# Tuning a minibinder along the strand edge of a DUF6894 protein

The starting design was a 79-residue minibinder aimed at a DUF6894 domain-containing protein from Devosia. It gripped in two ways: its strand paired with a target strand through backbone hydrogen bonds, while its second helix lay against a target helix and the hydrophobic side chains beside it.

Target sequence: MPKFTFETQRSDEETEPDFVTGEFDTVEHARREANQAFHEMAMDVRPSAELSTVRVTVKDDQGRIVARRVARFEAEDINP

Starting design: MEELRRMIRERLARIEQLAAAIGMRVELIAENRPPDGGEPTEAEEAAMLRETIEFLDAVIPVLERMLAEKRAANGEPPN

Here is the predicted structure of the unmutated complex.
């Protein structure tokens, strides 16, 4: 089965991206797995953070990006 | 295809409402690419829309939890 690499990062600092591999029969299955990985990471985002970024990047076995899932949560509330 | 686009618009509107209630700007990217960089077929395009809907459905509960946590921490309704 084709292997895909999932690069997962939280925060804009790019501190230590995590790399996980998975085997999926189609790229569509890998993209759906990226949605799940995103959700699991996003559950830890806090509303008090000034800026939080959750990023999941899916690469095929040749290193080509086949999917990206990014959410940036930026606090704009001026709440002392 | 029109129904899928309508579902996406509804979820984006919900996300916008939640973000405003929290006091947060939310920027989302859901990019899909064929492995060889080719053009998507009609079937691929529909699958990409469904995958986008699934991504948005993963975002909404996160924002709902953030709003609930903010309200509990402050003890006040949004105004």
């Amino acid at each position: 089965m084709p292997k895909f690499t999932f690069e997962t990062q939280r925060s804009d600092e790019e501190t230590e991206p995590d790399f996980v591999t998975g085997e999926f029969d189609t790229v569509e299955h890998a993209r759906r797995e990226a949605n799940q990985a995103f959700h699991e990471m996003a559950m830890d985002v806090r509303p008090s953070a000034e800026l939080s970024t959750v990023r999941v990047t899916v690469k095929d076995d040749q290193g080509r990006i086949v999917a990206r899932r990014v959410a940036r949560f930026e606090a704009e509330d001026i709440n002392p | 295809m029109e129904e899928l686009r309508r579902m996406i618009r509804e979820r984006l509107a919900r996300i916008e409402q939640l973000a405003a209630a929290i006091g947060m700007r939310v920027e989302l990217i859901a990019e899909n690419r064929p492995p060889d960089g080719g053009e998507p077929t009609e079937a691929e395009e529909a699958a990409m829309l469904r995958e986008t809907i699934e991504f948005l459905d993963a975002v909404i509960p996160v924002l709902e939890r953030m709003l609930a946590e903010k309200r509990a921490a402050n003890g006040e309704p949004p105004n």

All structures and outcomes here reflect how a structure prediction model saw the interface, and none was measured in a lab.

## M24H + R25Q + N32D + R65M

On the binder's strand, M24 touched target F73 and E74, R25 formed salt bridges with target E74 and E76, and N32 met target R31 and R69. Helix residue R65 grazed target M43.

Predicted binding was essentially unchanged. D32 formed salt bridges with target R31 and R69, H24 also reached target A75, and M65 found target P47, but Q25 gave up its salt bridges. Gains and losses may have cancelled.

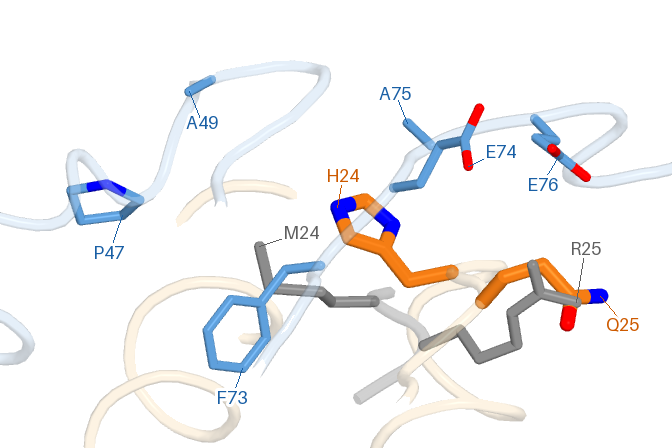
R25Q and M24H near target F73, E74, A75 and E76, with old side chains in gray, new ones in orange and target residues in blue. Here and below, any dashes link polar atoms that lie close in one sampled model; the discussion ignores those that don't recur across predictions.

## L63I

L63, on the binder's second helix, rested against target F73. The candidate was about as likely to bind as the running best, by the model. Isoleucine kept the contact, suggesting that either hydrophobic shape suited the ring.

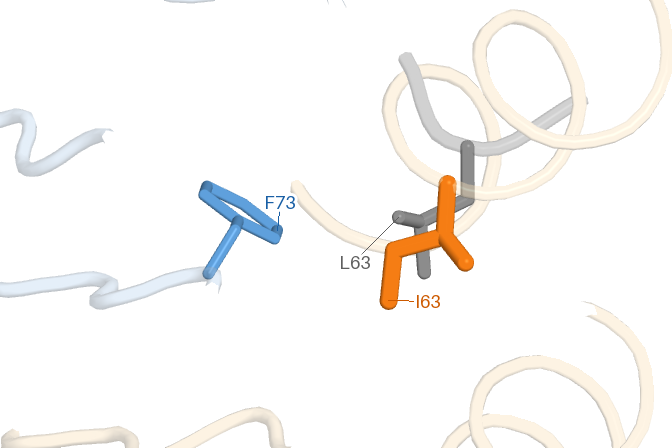
L63I beside target F73.

## R25K + P34E + F55M + A58S

Binder R25 paired with target E74 and E76, and loop residue P34 brushed target R31. On the binder's helix, F55 lay against target F38 and R69, and A58 against target F38 and H39.

No real shift in affinity was expected. K25 lost the salt bridges and E34 had no steady partner. M55 kept the phenylalanine's neighbours and added target V70, while S58 hydrogen-bonded to target H39.

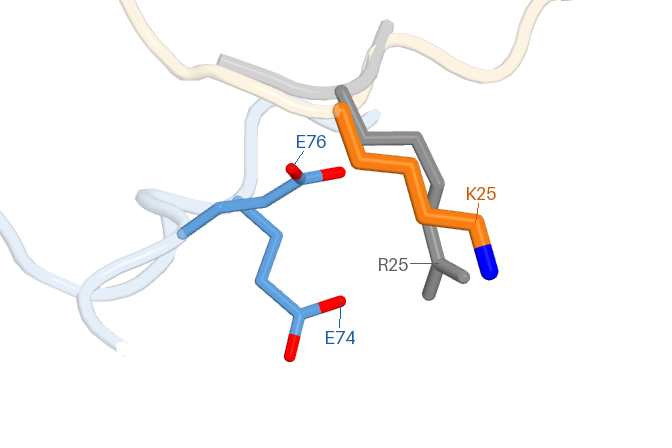
R25K with target E74 and E76.

## D36E

Binder loop residue D36 made only glancing contact with target R64. Lengthening it gave an equally good predicted binder. Glutamate hardly reached the arginine either, so the interface probably felt little difference.

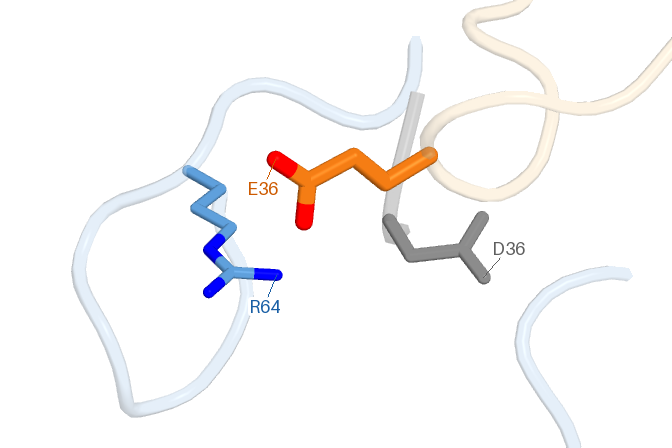
D36E near target R64.

## R25I

This change removed the charge that binder R25 offered to target E74 and E76. The model's estimate of binding held steady. I25 kept the backbone hydrogen bond to target E74 and still leaned on E76, implying that the salt bridges were dispensable.

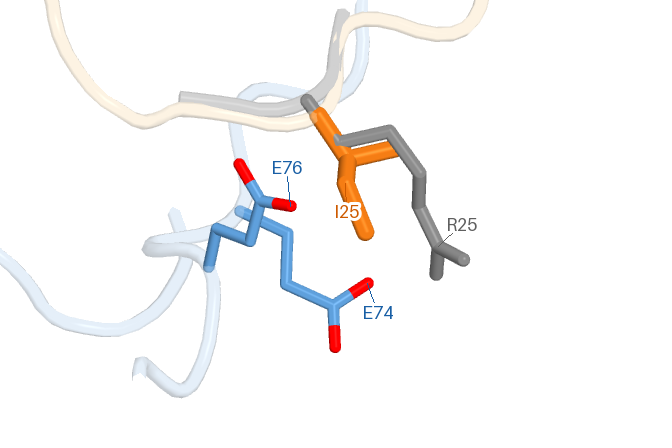
R25I with target E74 and E76.

## E31M + E51S + F55M + E69R

Binder E31 formed a salt bridge with target R68, and E51 another with target R31. Binder F55 touched target F38 and R69, while E69 skimmed target P47.

Together, the changes left expected affinity where it was. M31 kept the strand pairing and lay against target I65 and R68, and S51 hydrogen-bonded to target N35 and R69. M55 again reached target V70, and binder R69 settled against target P47. These contacts may have offset the lost salt bridges.

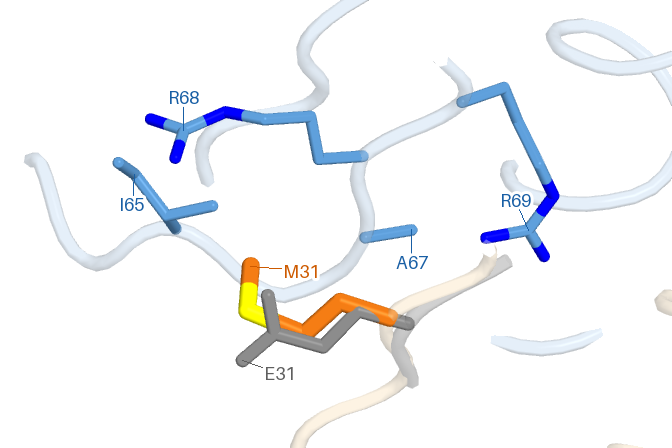
E31M among target I65, A67, R68 and R69.

## I22Y + N32Q + P35Y + V59W

Binder I22, in the first helix, had no steady partner, and N32 met target R31 and R69. The backbone of binder P35 hydrogen-bonded to target R64, and V59 touched target F38.

This candidate was a far poorer predicted binder. Q32 and Y35 lost their predecessors' hydrogen bonds, Y22 reached target P47, and W59 spread across target F38, A42, A71 and F73. The tryptophan may have crowded the hydrophobic centre, though no change was tested alone.

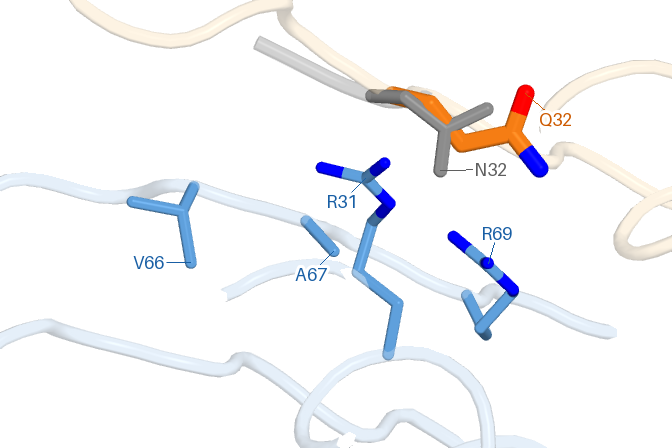
N32Q with target R31, V66, A67 and R69.

## E54D

E54, on the binder's second helix, formed a salt bridge with target R32. Shortening it by one carbon was expected to enhance affinity, and the candidate became the running best.

D54 traded the salt bridge for a hydrogen bond to target N35. Elsewhere, binder R33 gained contact with target I65 and binder M48 with target R31, although binder E51 now sat near the like-charged target E28. A short, less flexible side chain holding N35 plausibly seated the helix better. Later candidates all carried D54.

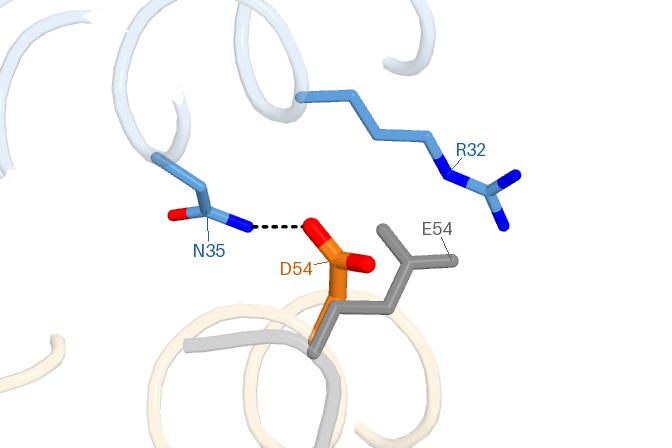
E54D with target R32 and N35.

## R33F

At the end of the binder's strand, R33 made backbone hydrogen bonds to target R31 and V66, touched target I65 and V66, and sat near the positive target R68.

By the model, the candidate was neither more nor less likely to bind. F33 kept the hydrogen bonds and packing while removing the charge clash, which apparently had cost little.

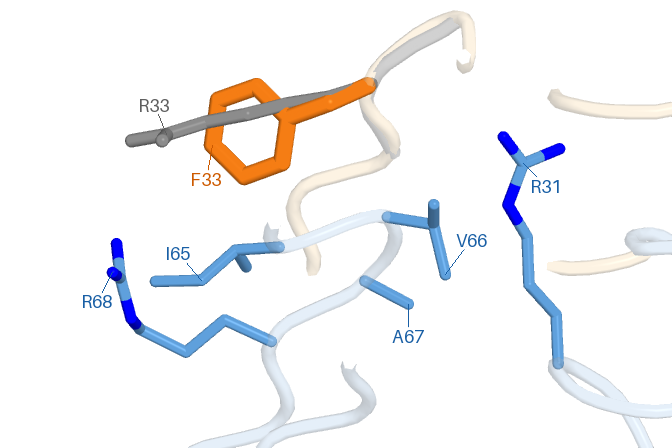
R33F with target R31, I65, V66 and R68.

## I29T

Binder I29 paired with target V70 through the backbone and also lay against it. Predicted affinity hardly moved. Threonine preserved both interactions, perhaps because it shares isoleucine's strand-friendly branching next to the backbone.

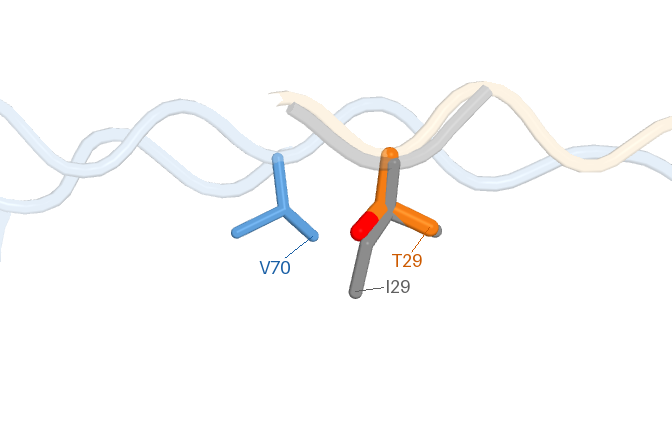
I29T beside target V70.

## L28I + M48E + R65Y + E69D

Binder L28 touched target A71, and M48 touched target R31. In the running best, R65 hydrogen-bonded to the backbone of target M43 and V45, while E69 formed a salt bridge with target R46 and met P47.

The combination was expected to reduce affinity. I28 kept its contact, but E48 only brushed its partner and D69 had no steady one. Y65 still touched target M43, without the hydrogen bonds. A loosened hold on the end of the target helix is one possible cause.

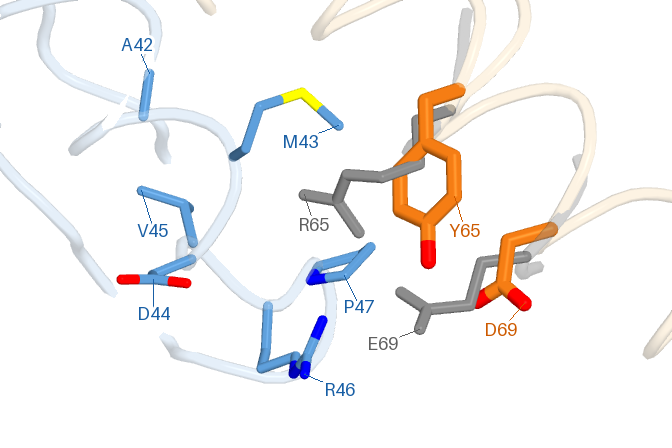
R65Y and E69D near target M43, V45, R46 and P47.

## M48Y

Binder M48 rested on target R31. Swapping in tyrosine produced a comparable predicted binder. The ring lay against the same arginine, so either large, uncharged side chain seemed adequate.

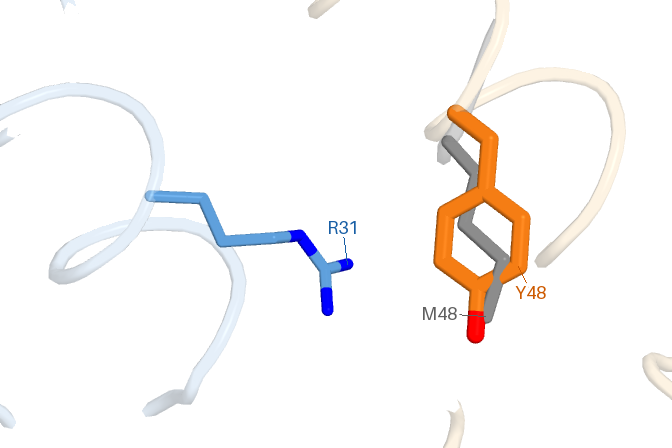
M48Y beside target R31.

## F55Q

Binder F55 sat between the target's helix and strand, touching F38 and R69. With glutamine there, the candidate was less likely to bind, by the model.

Q55 kept target F38 and hydrogen-bonded to the backbone of target V70, but lost contact with R69. Methionine had been tolerated in combinations, so the site probably preferred hydrophobic bulk without strictly needing a ring.

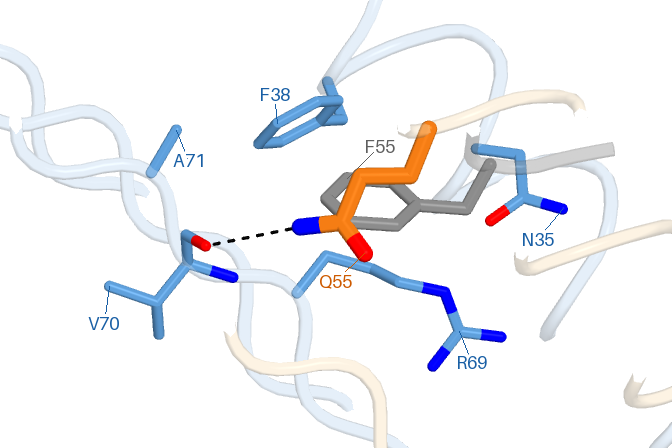
F55Q among target F38, R69 and V70.

## R33F + T41S + A58N + P61D

Binder R33 touched target I65 and V66, close to R68, and loop residue T41 had no steady partner. Binder A58 and P61 both rested against target H39, with A58 also making a backbone hydrogen bond to it.

This was a better predicted binder, and all four changes passed into the new running best. N58 hydrogen-bonded to the backbone of target N35 and touched target F38 and H39, while D61 hydrogen-bonded to H39. F33 had made no difference alone and S41 stayed clear of the target, so the new polar helix contacts were the likeliest explanation, though neither was isolated.

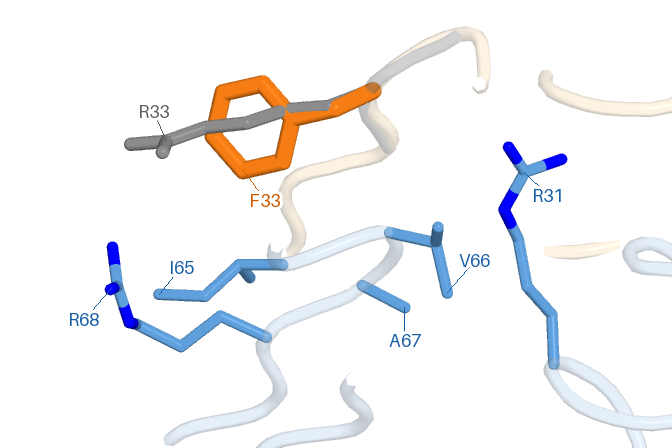
R33F with target R31, I65, V66 and R68.

## R25K

In the running best, binder R25 retained only its backbone pairing with target E74. Lysine left the predicted binding much the same. K25 kept that pairing and touched target E76, further evidence that the backbone mattered more here than the side chain.

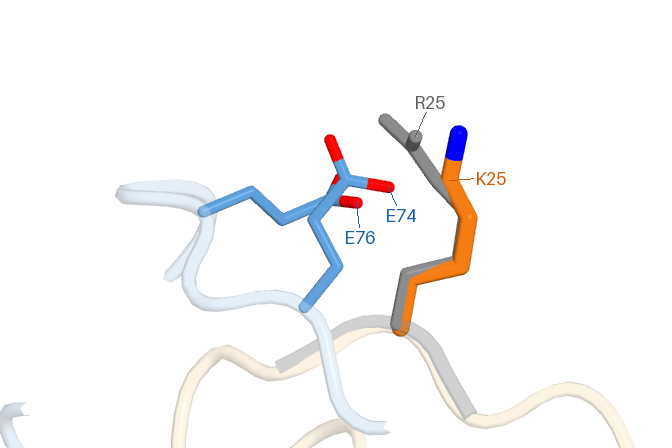
R25K with target E74 and E76.

## E31Q + F33Y + P34G + R65K

Binder E31 formed a salt bridge with target R68, F33 touched target I65 and V66, and P34 grazed target R31. Binder R65 hydrogen-bonded to the backbone of target A42, M43 and V45.

The model judged this candidate less likely to bind. Q31 replaced the salt bridge with a hydrogen bond, Y33 kept the same contacts, and G34 skimmed target V66. K65 held only target M43, lacking arginine's broad hydrogen-bonding head. That loss, or a floppier loop with glycine, could have been responsible.

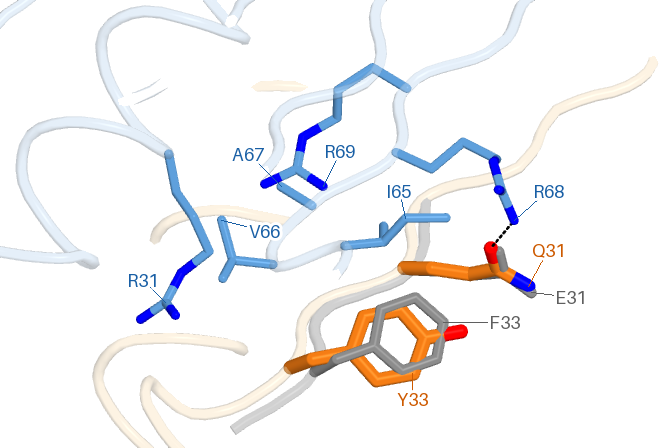
F33Y and E31Q near target I65, V66, R68 and R69.

## E69Q

Binder E69 now only brushed target P47. Neutralising it had no clear effect on expected affinity. Q69 was equally peripheral, suggesting that this charge contributed little.

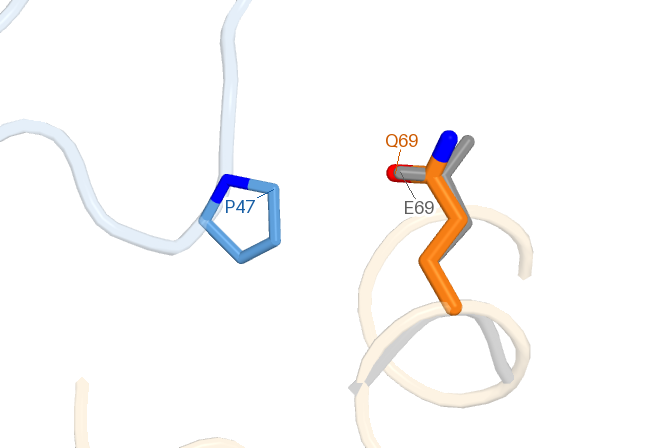
E69Q near target P47.

## V26L

V26, on the binder's strand, lay against target F73. The candidate matched the running best as a predicted binder. Leucine kept the contact, so there appeared to be room for a slightly larger hydrophobic group, but no reward for it.

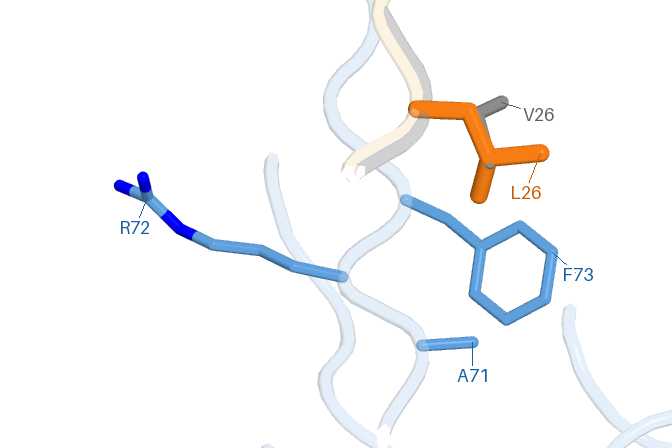
V26L with target A71, R72 and F73.

## What this target wants from a binder

The best design combined R33F + T41S + E54D + A58N + P61D. It was a far better predicted binder than the start, with a confidently modelled interface.

Final design: MEELRRMIRERLARIEQLAAAIGMRVELIAENFPPDGGEPSEAEEAAMLRETIDFLDNVIDVLERMLAEKRAANGEPPN

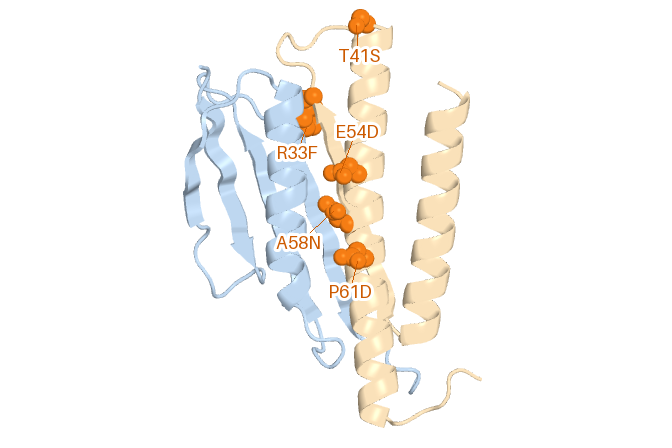
The final complex, with the target in pale blue, the binder in pale orange and the side chains that differ from the start as orange spheres.

The predictions favored a binder strand, roughly positions 23 to 33, paired along target V66 to E76. Its backbone bonds persisted through many side-chain swaps, and positions 25, 29 and 33 each accepted quite different chemistry.

Beside that strand, the model favored a hydrophobic centre, with binder M24, V26, F55, V59, V62, L63 and M66 covering target F38, A42, P47 and F73. Along the target helix it preferred short polar side chains. D54 at target N35 had the clearest support, while N58 and D61, near target N35 and H39, were supported only as part of a group.

Arginine at binder position 65, holding the target backbone from A42 to V45, looked worth keeping, although the evidence came from combinations and one containing R65M was neutral. The predictions argued against polar glutamine at position 55 and, less certainly, against tryptophan at 59 or replacing the loop prolines with glycine at 34 or tyrosine at 35.